Engineer: The target is a LexA repressor DNA-binding domain-containing protein from Phyllobacterium: MFENDEIEERAKRLIAASPALAREIVRQYDPKPKRLTERQQQALDLLKAYQDEQNGDPLTYKEAAEALGCSSTAAFYMLHRLQARGHVEIEPHQRRSIILKAA

The starting design is an 86-residue minibinder: SKEFVRRIKEAAKRGLKIIKRIAKGLGMEKDAEGFEEALNNFLLDVDEIAEEEGELSEESKADIVADLEFMLRHQLKKFADFAASQ

A model of the two together, with the target as the first chain:
């Protein structure tokens, strides 16, 4: 039976080496997403409606801008605010990078 | 909270002027227009939070500052990266 300190240190190294595992652990223990303003909630609802019409795949930035009725730059900053509040995840270096989290 | 909102709007206005000046120098005026749209939407969010809460919580103030800081830092980084690529 290994010491608790050794087991914990091995677990930390495994988490650091596996981004997917780290994301799953955070998902299980993450606190509830923060409350949104009316404008932010409307934006999230528009994004979800667009995604539902498009077979449920993660969105591109172009699709997000289209759903929000704004420029890609404006969509990017709104998406960042939603991500900061736990409602959206943006995967770097992916064409379909915008993941809308379930409520 | 009136004084906090006033300071946020003042900082946003000053930041926007700098960003427009840099964008003109880099030929990125269309991107600056998109940033201005984003910043105006952010300020509407700030007004909604202040109206809903009356006296802003420390958490709301921190979120507002973080949102504004990210917008300004990210936009300036985008300009710096473009300038370096010239």
């Amino acid at each position: 039976m290994f010491e608790n300190d050794e087991i914990e240190e091995r677990a930390k190294r495994l988490i650091a080496a596996s981004p997917a595992l780290a994301r799953e652990i955070v998902r299980q223990y993450d606190p509830k997403p923060k409350r949104l303003t009316e404008r932010q909630q409307q934006a999230l609802d528009l994004l979800k409606a667009y995604q539902d019409e498009q077979n449920g795949d993660p969105l591109t930035y172009k699709e997000a801008a289209e759903a929000l009725g704004c420029s890609s730059t404006a969509a990017f900053y709104m998406l960042h605010r939603l991500q900061a509040r736990g409602h959206v995840e943006i995967e770097p270096h992916q064409r379909r990078s915008i993941i809308l989290k379930a409520a | 909270s009136k004084e906090f909102v006033r300071r946020i709007k003042e900082a946003a206005k000053r930041g926007l002027k700098i960003i427009k000046r840099i964008a003109k120098g880099l030929g990125m005026e269309k991107d600056a227009e998109g940033f201005e749209e984003a910043l105006n939407n952010f300020l509407l969010d700030v007004d909604e939070i202040a109206e809903e809460e009356g006296e802003l919580s420390e958490e709301s103030k921190a979120d507002i500052v973080a949102d504004l800081e990210f917008m300004l830092r990210h936009q300036l980084k985008k300009f710096a990266d473009f300038a370096a690529s010239q």

Where do they meet?

Analyst: The binder's second and third helices lie across an aromatic patch on the target, Phe76, Tyr77 and His80, and a polar stretch from Lys34 to Gln40. Target Arg81 and Arg85 add positive charge. Every complex here is a computer model, so structures and outcomes are predictions rather than measurements.

Engineer: Take the start as the reference, with all swaps on the binder. What does Ala38→Val/His74→Trp do?

Analyst: Predicted binding is greatly reduced. Ala38 nestles against target Ala74 and Tyr77, while His74 touches Phe76 and hydrogen-bonds to Tyr77. Both replacements are bulkier and may crowd this patch, but the model finds no reliable placement.

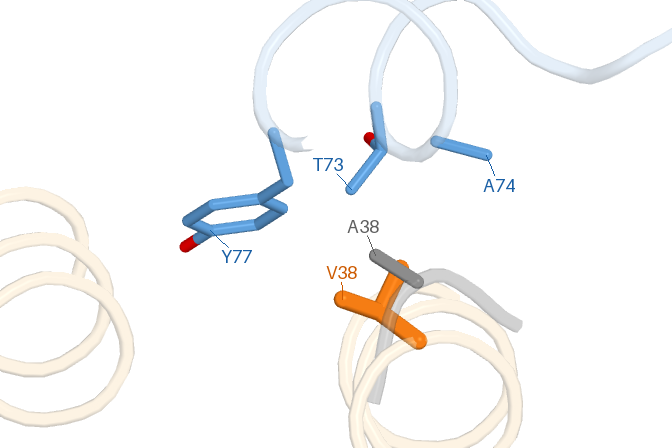
Ala38→Val near target Thr73, Ala74 and Tyr77, with the old side chain gray, the new one orange and target residues blue. Dashes in these pictures mark polar contacts in a single prediction; the text goes by what most predictions agree on, which may be fewer bonds.

Engineer: And Gly34→Asp/Gln75→Phe/Phe79→Tyr?

Analyst: It ranks worse. Asp34 rests against target Ser71 and Thr73, which glycine only grazes, and binder Ala38 gains Thr73. However, Phe75 gives up the glutamine's hydrogen bonds to target Tyr77, a plausible cost. Position 79 makes no lasting contact either way.

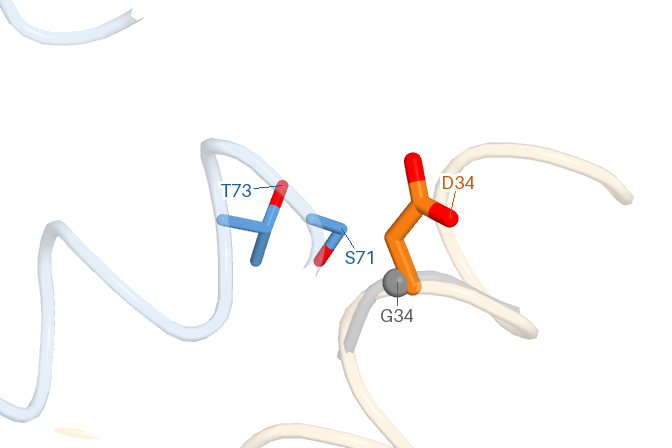
Gly34→Asp beside target Ser71 and Thr73, with the old binder overlaid on the new pose.

Engineer: What about Asp63→Glu/Gln75→Arg?

Analyst: Computed binding goes down. Glu63 keeps the salt bridge to target Lys34. Arg75 still hydrogen-bonds to target Tyr77, but the backbone bond is gone, which may matter more than binder Ala38's added contact with Thr73.

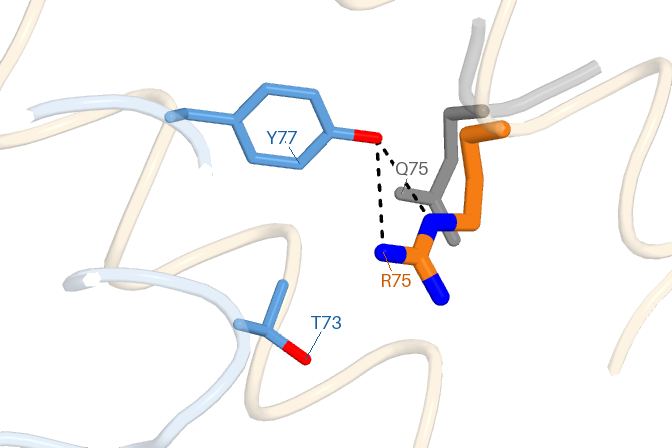
Gln75→Arg near target Thr73 and Tyr77.

Engineer: How does Ala38→Tyr/Glu48→Lys/Phe70→Trp fare?

Analyst: Predicted affinity falls steeply, despite some attractive contacts. Tyr38 adds target Met78, Lys48 pairs with target Glu38, and Trp70 keeps the aromatic patch. Yet binder Phe42 loses Arg81, Leu44 loses Arg39, and Asp45 loses its hydrogen bond to Gln40. The extra bulk may shift the second helix.

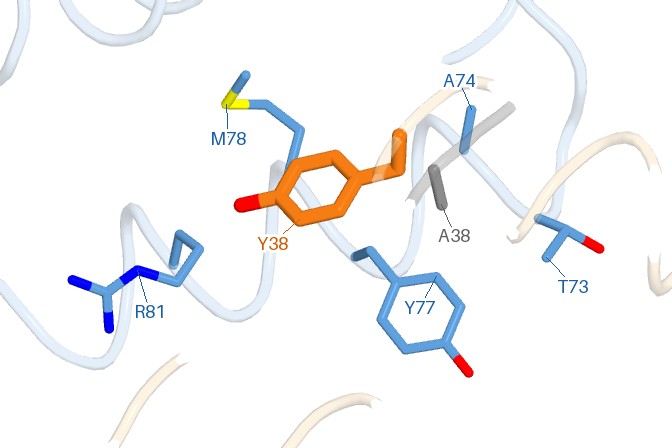
Ala38→Tyr among target Thr73, Ala74, Tyr77, Met78 and Arg81.

Engineer: What happens with Phe35→Asp/Phe42→Glu/Asp63→Leu?

Analyst: It ranks far worse, with no dependable docking. The phenylalanines lie against target Tyr77 and Arg81, and acids are poor substitutes for those broad, greasy faces. Leucine also cannot keep Asp63's salt bridge to target Lys34.

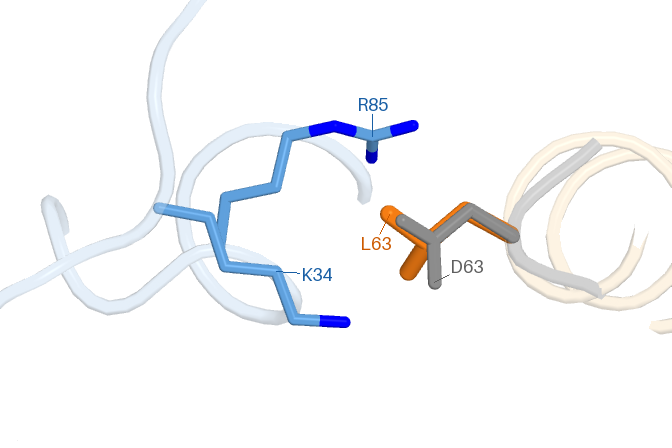
Asp63→Leu near target Lys34 and Arg85, overlaid on the reference pose.

Engineer: And Glu37→Lys/Asp45→Phe/Glu48→Ser?

Analyst: Computed binding drops sharply, and the placement becomes uncertain. In the reference, Glu37 hydrogen-bonds to target Ser71, Glu48 to the backbone of Glu38 and Arg39, and Asp45 to Thr37 and Gln40 while pairing with Arg81. Removing these acids probably dismantles that network.

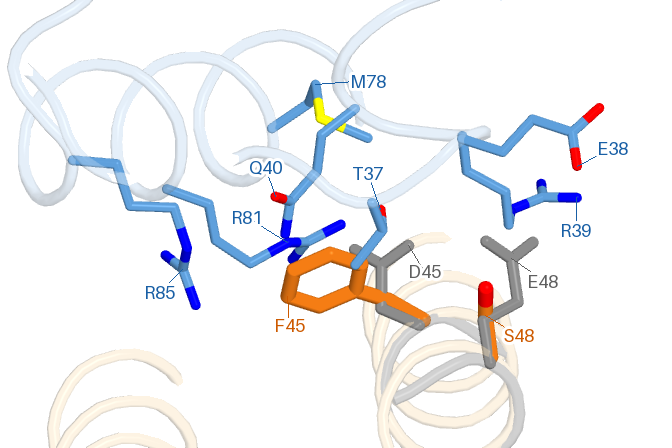
Asp45→Phe/Glu48→Ser near target Thr37 through Gln40 and Arg81, overlaid on the reference pose.

Engineer: What comes of Glu52→Leu/Phe70→Leu/Gln75→Arg?

Analyst: Predicted binding is much reduced, with no trustworthy complex to inspect. Leu52 cannot form Glu52's salt bridge to target Arg35, and Leu70 lacks the ring that spans Phe76, Tyr77 and His80. Arg75 again disturbs a partner of Tyr77.

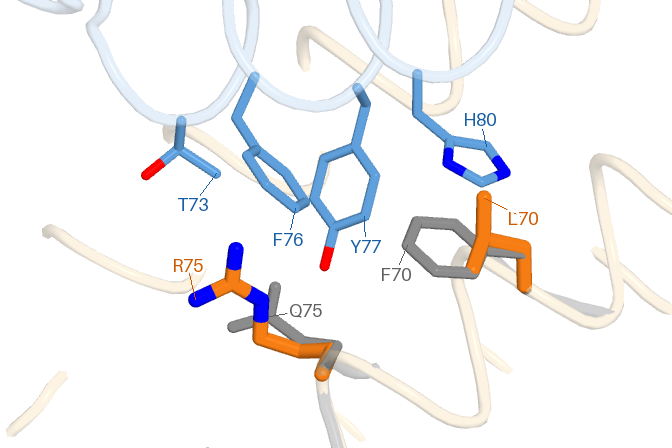
Phe70→Leu/Gln75→Arg near target Phe76, Tyr77 and His80, overlaid on the reference pose.

Engineer: How about Asp63→Ala/Phe70→Gln/His74→Asn?

Analyst: That ranks far worse, and the model cannot settle on a binding mode. Two rings facing target Phe76 and Tyr77 become smaller amides, likely leaving the patch poorly covered. Alanine offers target Lys34 no charge.

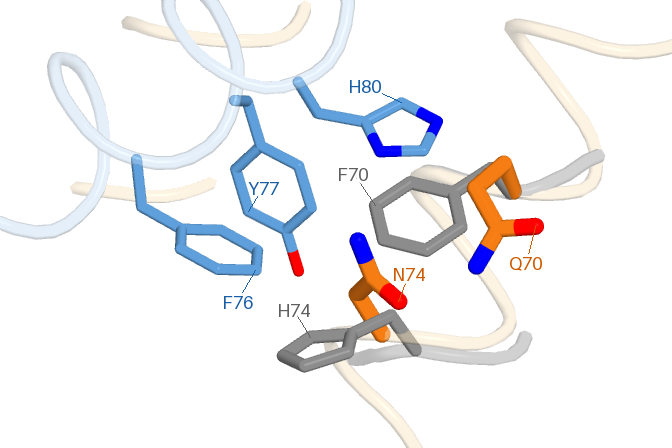
His74→Asn/Phe70→Gln near target Phe76, Tyr77 and His80, overlaid on the reference pose.

Engineer: And Phe42→Leu/Asp45→Lys/Phe70→Asn?

Analyst: Predicted affinity falls a long way, again without a credible arrangement. Lys45 would put positive charge where aspartate pairs with target Arg81. The rings against Arg81 and the aromatic patch go too, so the causes cannot be separated.

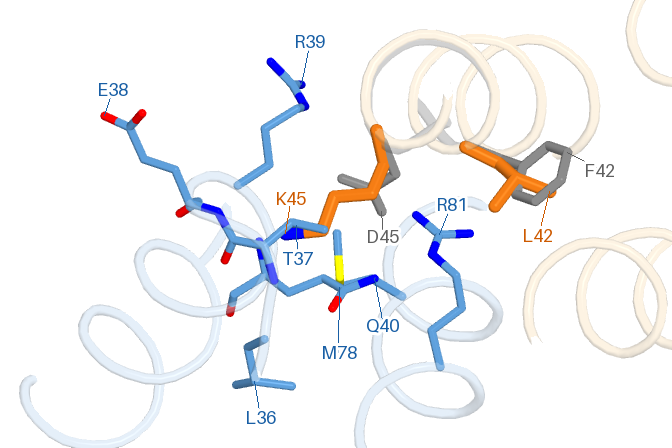
Asp45→Lys/Phe42→Leu near target Thr37, Gln40 and Arg81, overlaid on the reference pose.

Engineer: What does Phe42→Asp/Asp67→Tyr give?

Analyst: Computed binding goes far down. Asp42 forms a salt bridge with target Arg81, but binder Asp45 loses its own. Tyr67 hydrogen-bonds to Tyr77's backbone, and binder Asp63 takes over Asp67's pairing with Arg85. Binder Glu37 and Ala38 lose target Ser71 and Ala74, suggesting that the new bonds come with a poorer overall fit.

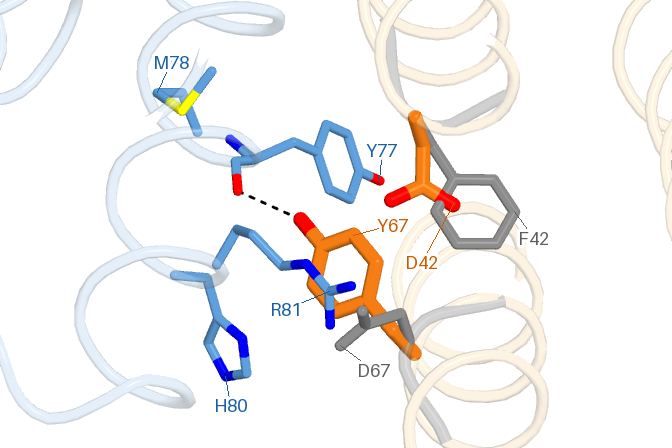
Asp67→Tyr/Phe42→Asp near target Tyr77, Met78, His80 and Arg81, with the old binder overlaid on the new pose.

Engineer: What about Leu44→Glu/Phe70→Ser?

Analyst: It ranks much worse. Glu44 turns leucine's contact with target Arg39 into a salt bridge, but little Ser70 makes no sustained contact with the aromatic patch. The binder's hold on target Ser71 and Ala74 also slips. The added charge pair apparently cannot cover those losses.

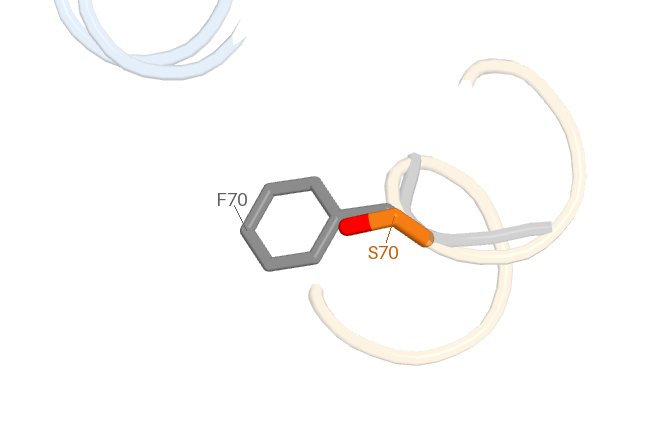
Phe70→Ser, with the old binder overlaid on the new pose and no target residue near enough to draw.

Engineer: And Asp45→Asn/Glu48→Gln?

Analyst: Predicted binding is heavily reduced, and no convincing complex emerges. The amides preserve shape but remove charge. Glu48 sits near the like-charged target Glu38, whereas Asp45 pairs with Arg81, so Asp45's charge seems the likelier loss.

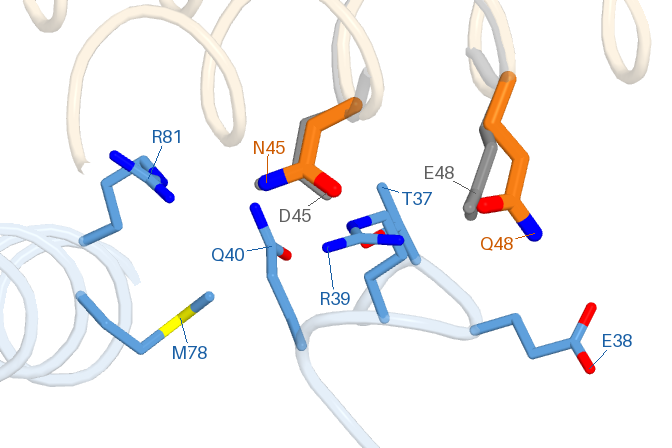
Asp45→Asn/Glu48→Gln near target Thr37 through Gln40 and Arg81, overlaid on the reference pose.

Engineer: How does Phe42→Tyr/Phe70→Tyr compare?

Analyst: Predicted affinity falls sharply. Both rings keep their target partners, Arg81 for Tyr42 and the aromatic patch for Tyr70. However, binder Asp45 loses its Arg81 salt bridge and its snug fit against Gln40. An added hydroxyl may be enough to unsettle that network.

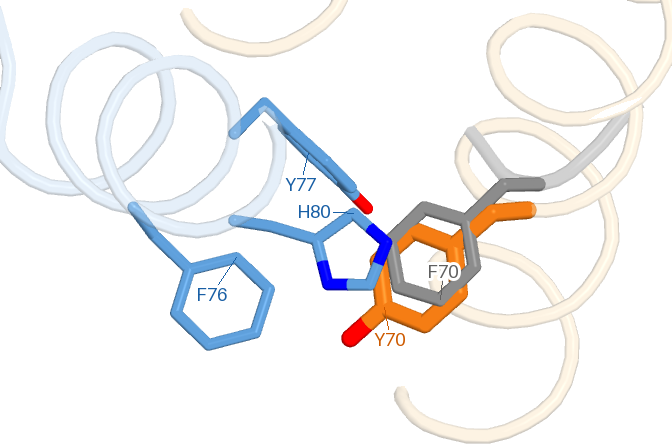
Phe70→Tyr against target Phe76, Tyr77 and His80.

Engineer: What happens with Glu52→Asp/Asp67→Thr/Met71→Leu?

Analyst: It ranks far worse, leaving the docking unresolved. Thr67 cannot keep the salt bridge to target Arg85, the shorter Asp52 may miss Arg35, and branched Leu71 may fit Tyr77 less well than flexible methionine.

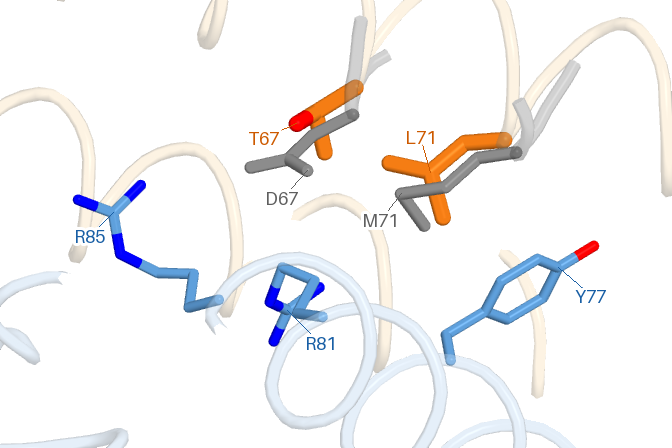
Asp67→Thr/Met71→Leu near target Tyr77, Arg81 and Arg85.

Engineer: And Lys9→Tyr/Ile22→Val/Gly34→Asp?

Analyst: Predicted binding is improved, and this becomes the reference. Asp34 again fills the space beside target Ser71 and Thr73, this time with binder Gln75 intact. Positions 9 and 22, in the first helix, have no persistent target contact before or after. Asp34 is the visible explanation, though the others could act through the fold.

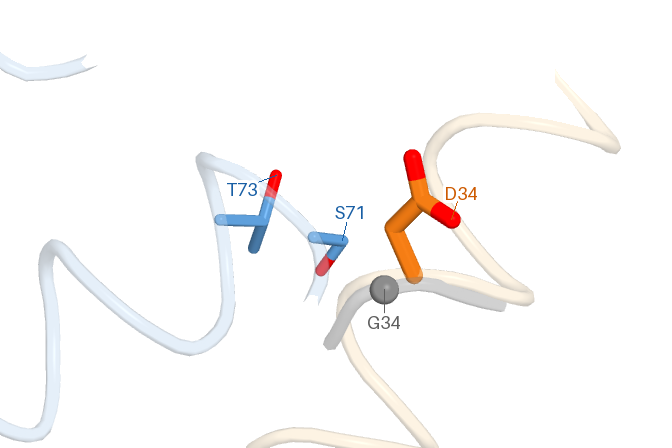
Gly34→Asp beside target Ser71 and Thr73.

Engineer: From that reference, what does Asp67→Ile/Gln75→Arg do?

Analyst: Computed binding goes down steeply, with no reliable placement. Isoleucine removes the acid that lies against target Arg81 and pairs with Arg85. Arg75 may add to the cost by disturbing the bonding to Tyr77.

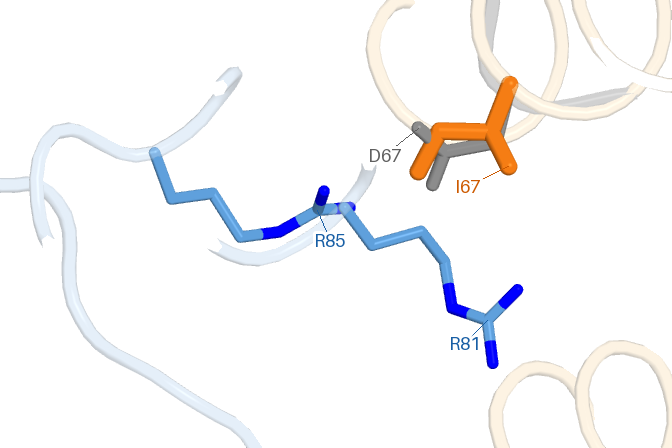
Asp67→Ile near target Arg81 and Arg85, overlaid on the reference pose.

Engineer: What about Glu52→Arg/Leu56→Ile?

Analyst: Predicted affinity rises, so both swaps are kept. Arg52 gives up the salt bridge to target Arg35, but lies along that residue and hydrogen-bonds to Leu36's backbone, which may outweigh the like charges. Binder Asp45 settles against Thr37 while losing a salt bridge that the reference makes to Arg39. Loop position 56 stays out of steady contact, though its share is not isolated.

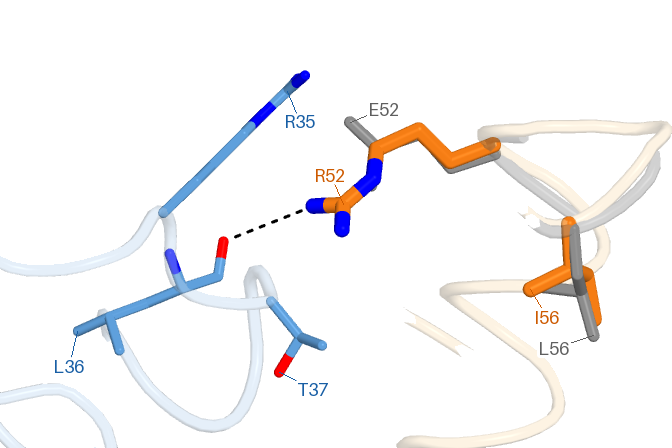
Glu52→Arg/Leu56→Ile with target Arg35, Leu36 and Thr37.

Engineer: Which design is best overall?

Analyst: This one, carrying Lys9→Tyr/Ile22→Val/Gly34→Asp/Glu52→Arg/Leu56→Ile. It ranks far better than the start, with a confidently modelled interface: SKEFVRRIYEAAKRGLKIIKRVAKGLGMEKDAEDFEEALNNFLLDVDEIAEREGEISEESKADIVADLEFMLRHQLKKFADFAASQ

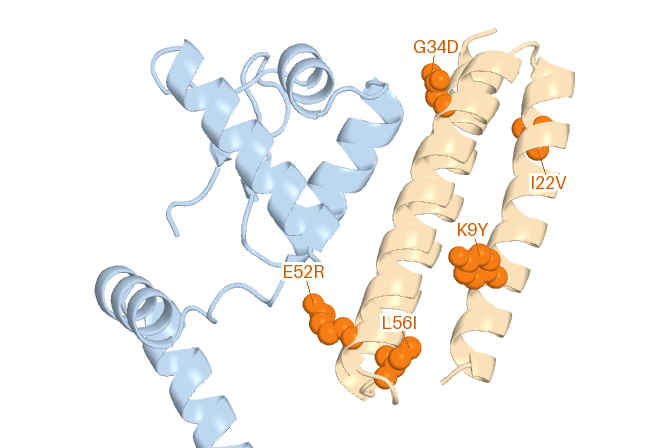
The final complex, target pale blue and binder pale orange, with side chains that differ from the start as orange spheres.

Engineer: So what does this target want from a binder?

Analyst: The predictions favor a close fit around target Tyr77, supplied by binder Phe35, a small Ala38, Phe70, Met71, His74 and a hydrogen-bonding Gln75. They favor Phe42 against target Arg81, and acids at binder positions 45 and 67 for Arg81 and Arg85, and at 59 and 63 for Lys34. Binder Glu37, Asn41, Asp45 and Glu48 supply hydrogen bonds. The gains come with changes at the edges: Asp34 beside target Ser71 and Thr73, and Arg52 reaching Leu36's backbone.

Since swaps always come in groups, single-position lessons remain inferences. Still, the predictions argue against enlarging Ala38, neutralizing Asp45 or Asp67, and replacing Phe42, Phe70 or Gln75. They also warn against buying a new salt bridge at the expense of the central fit.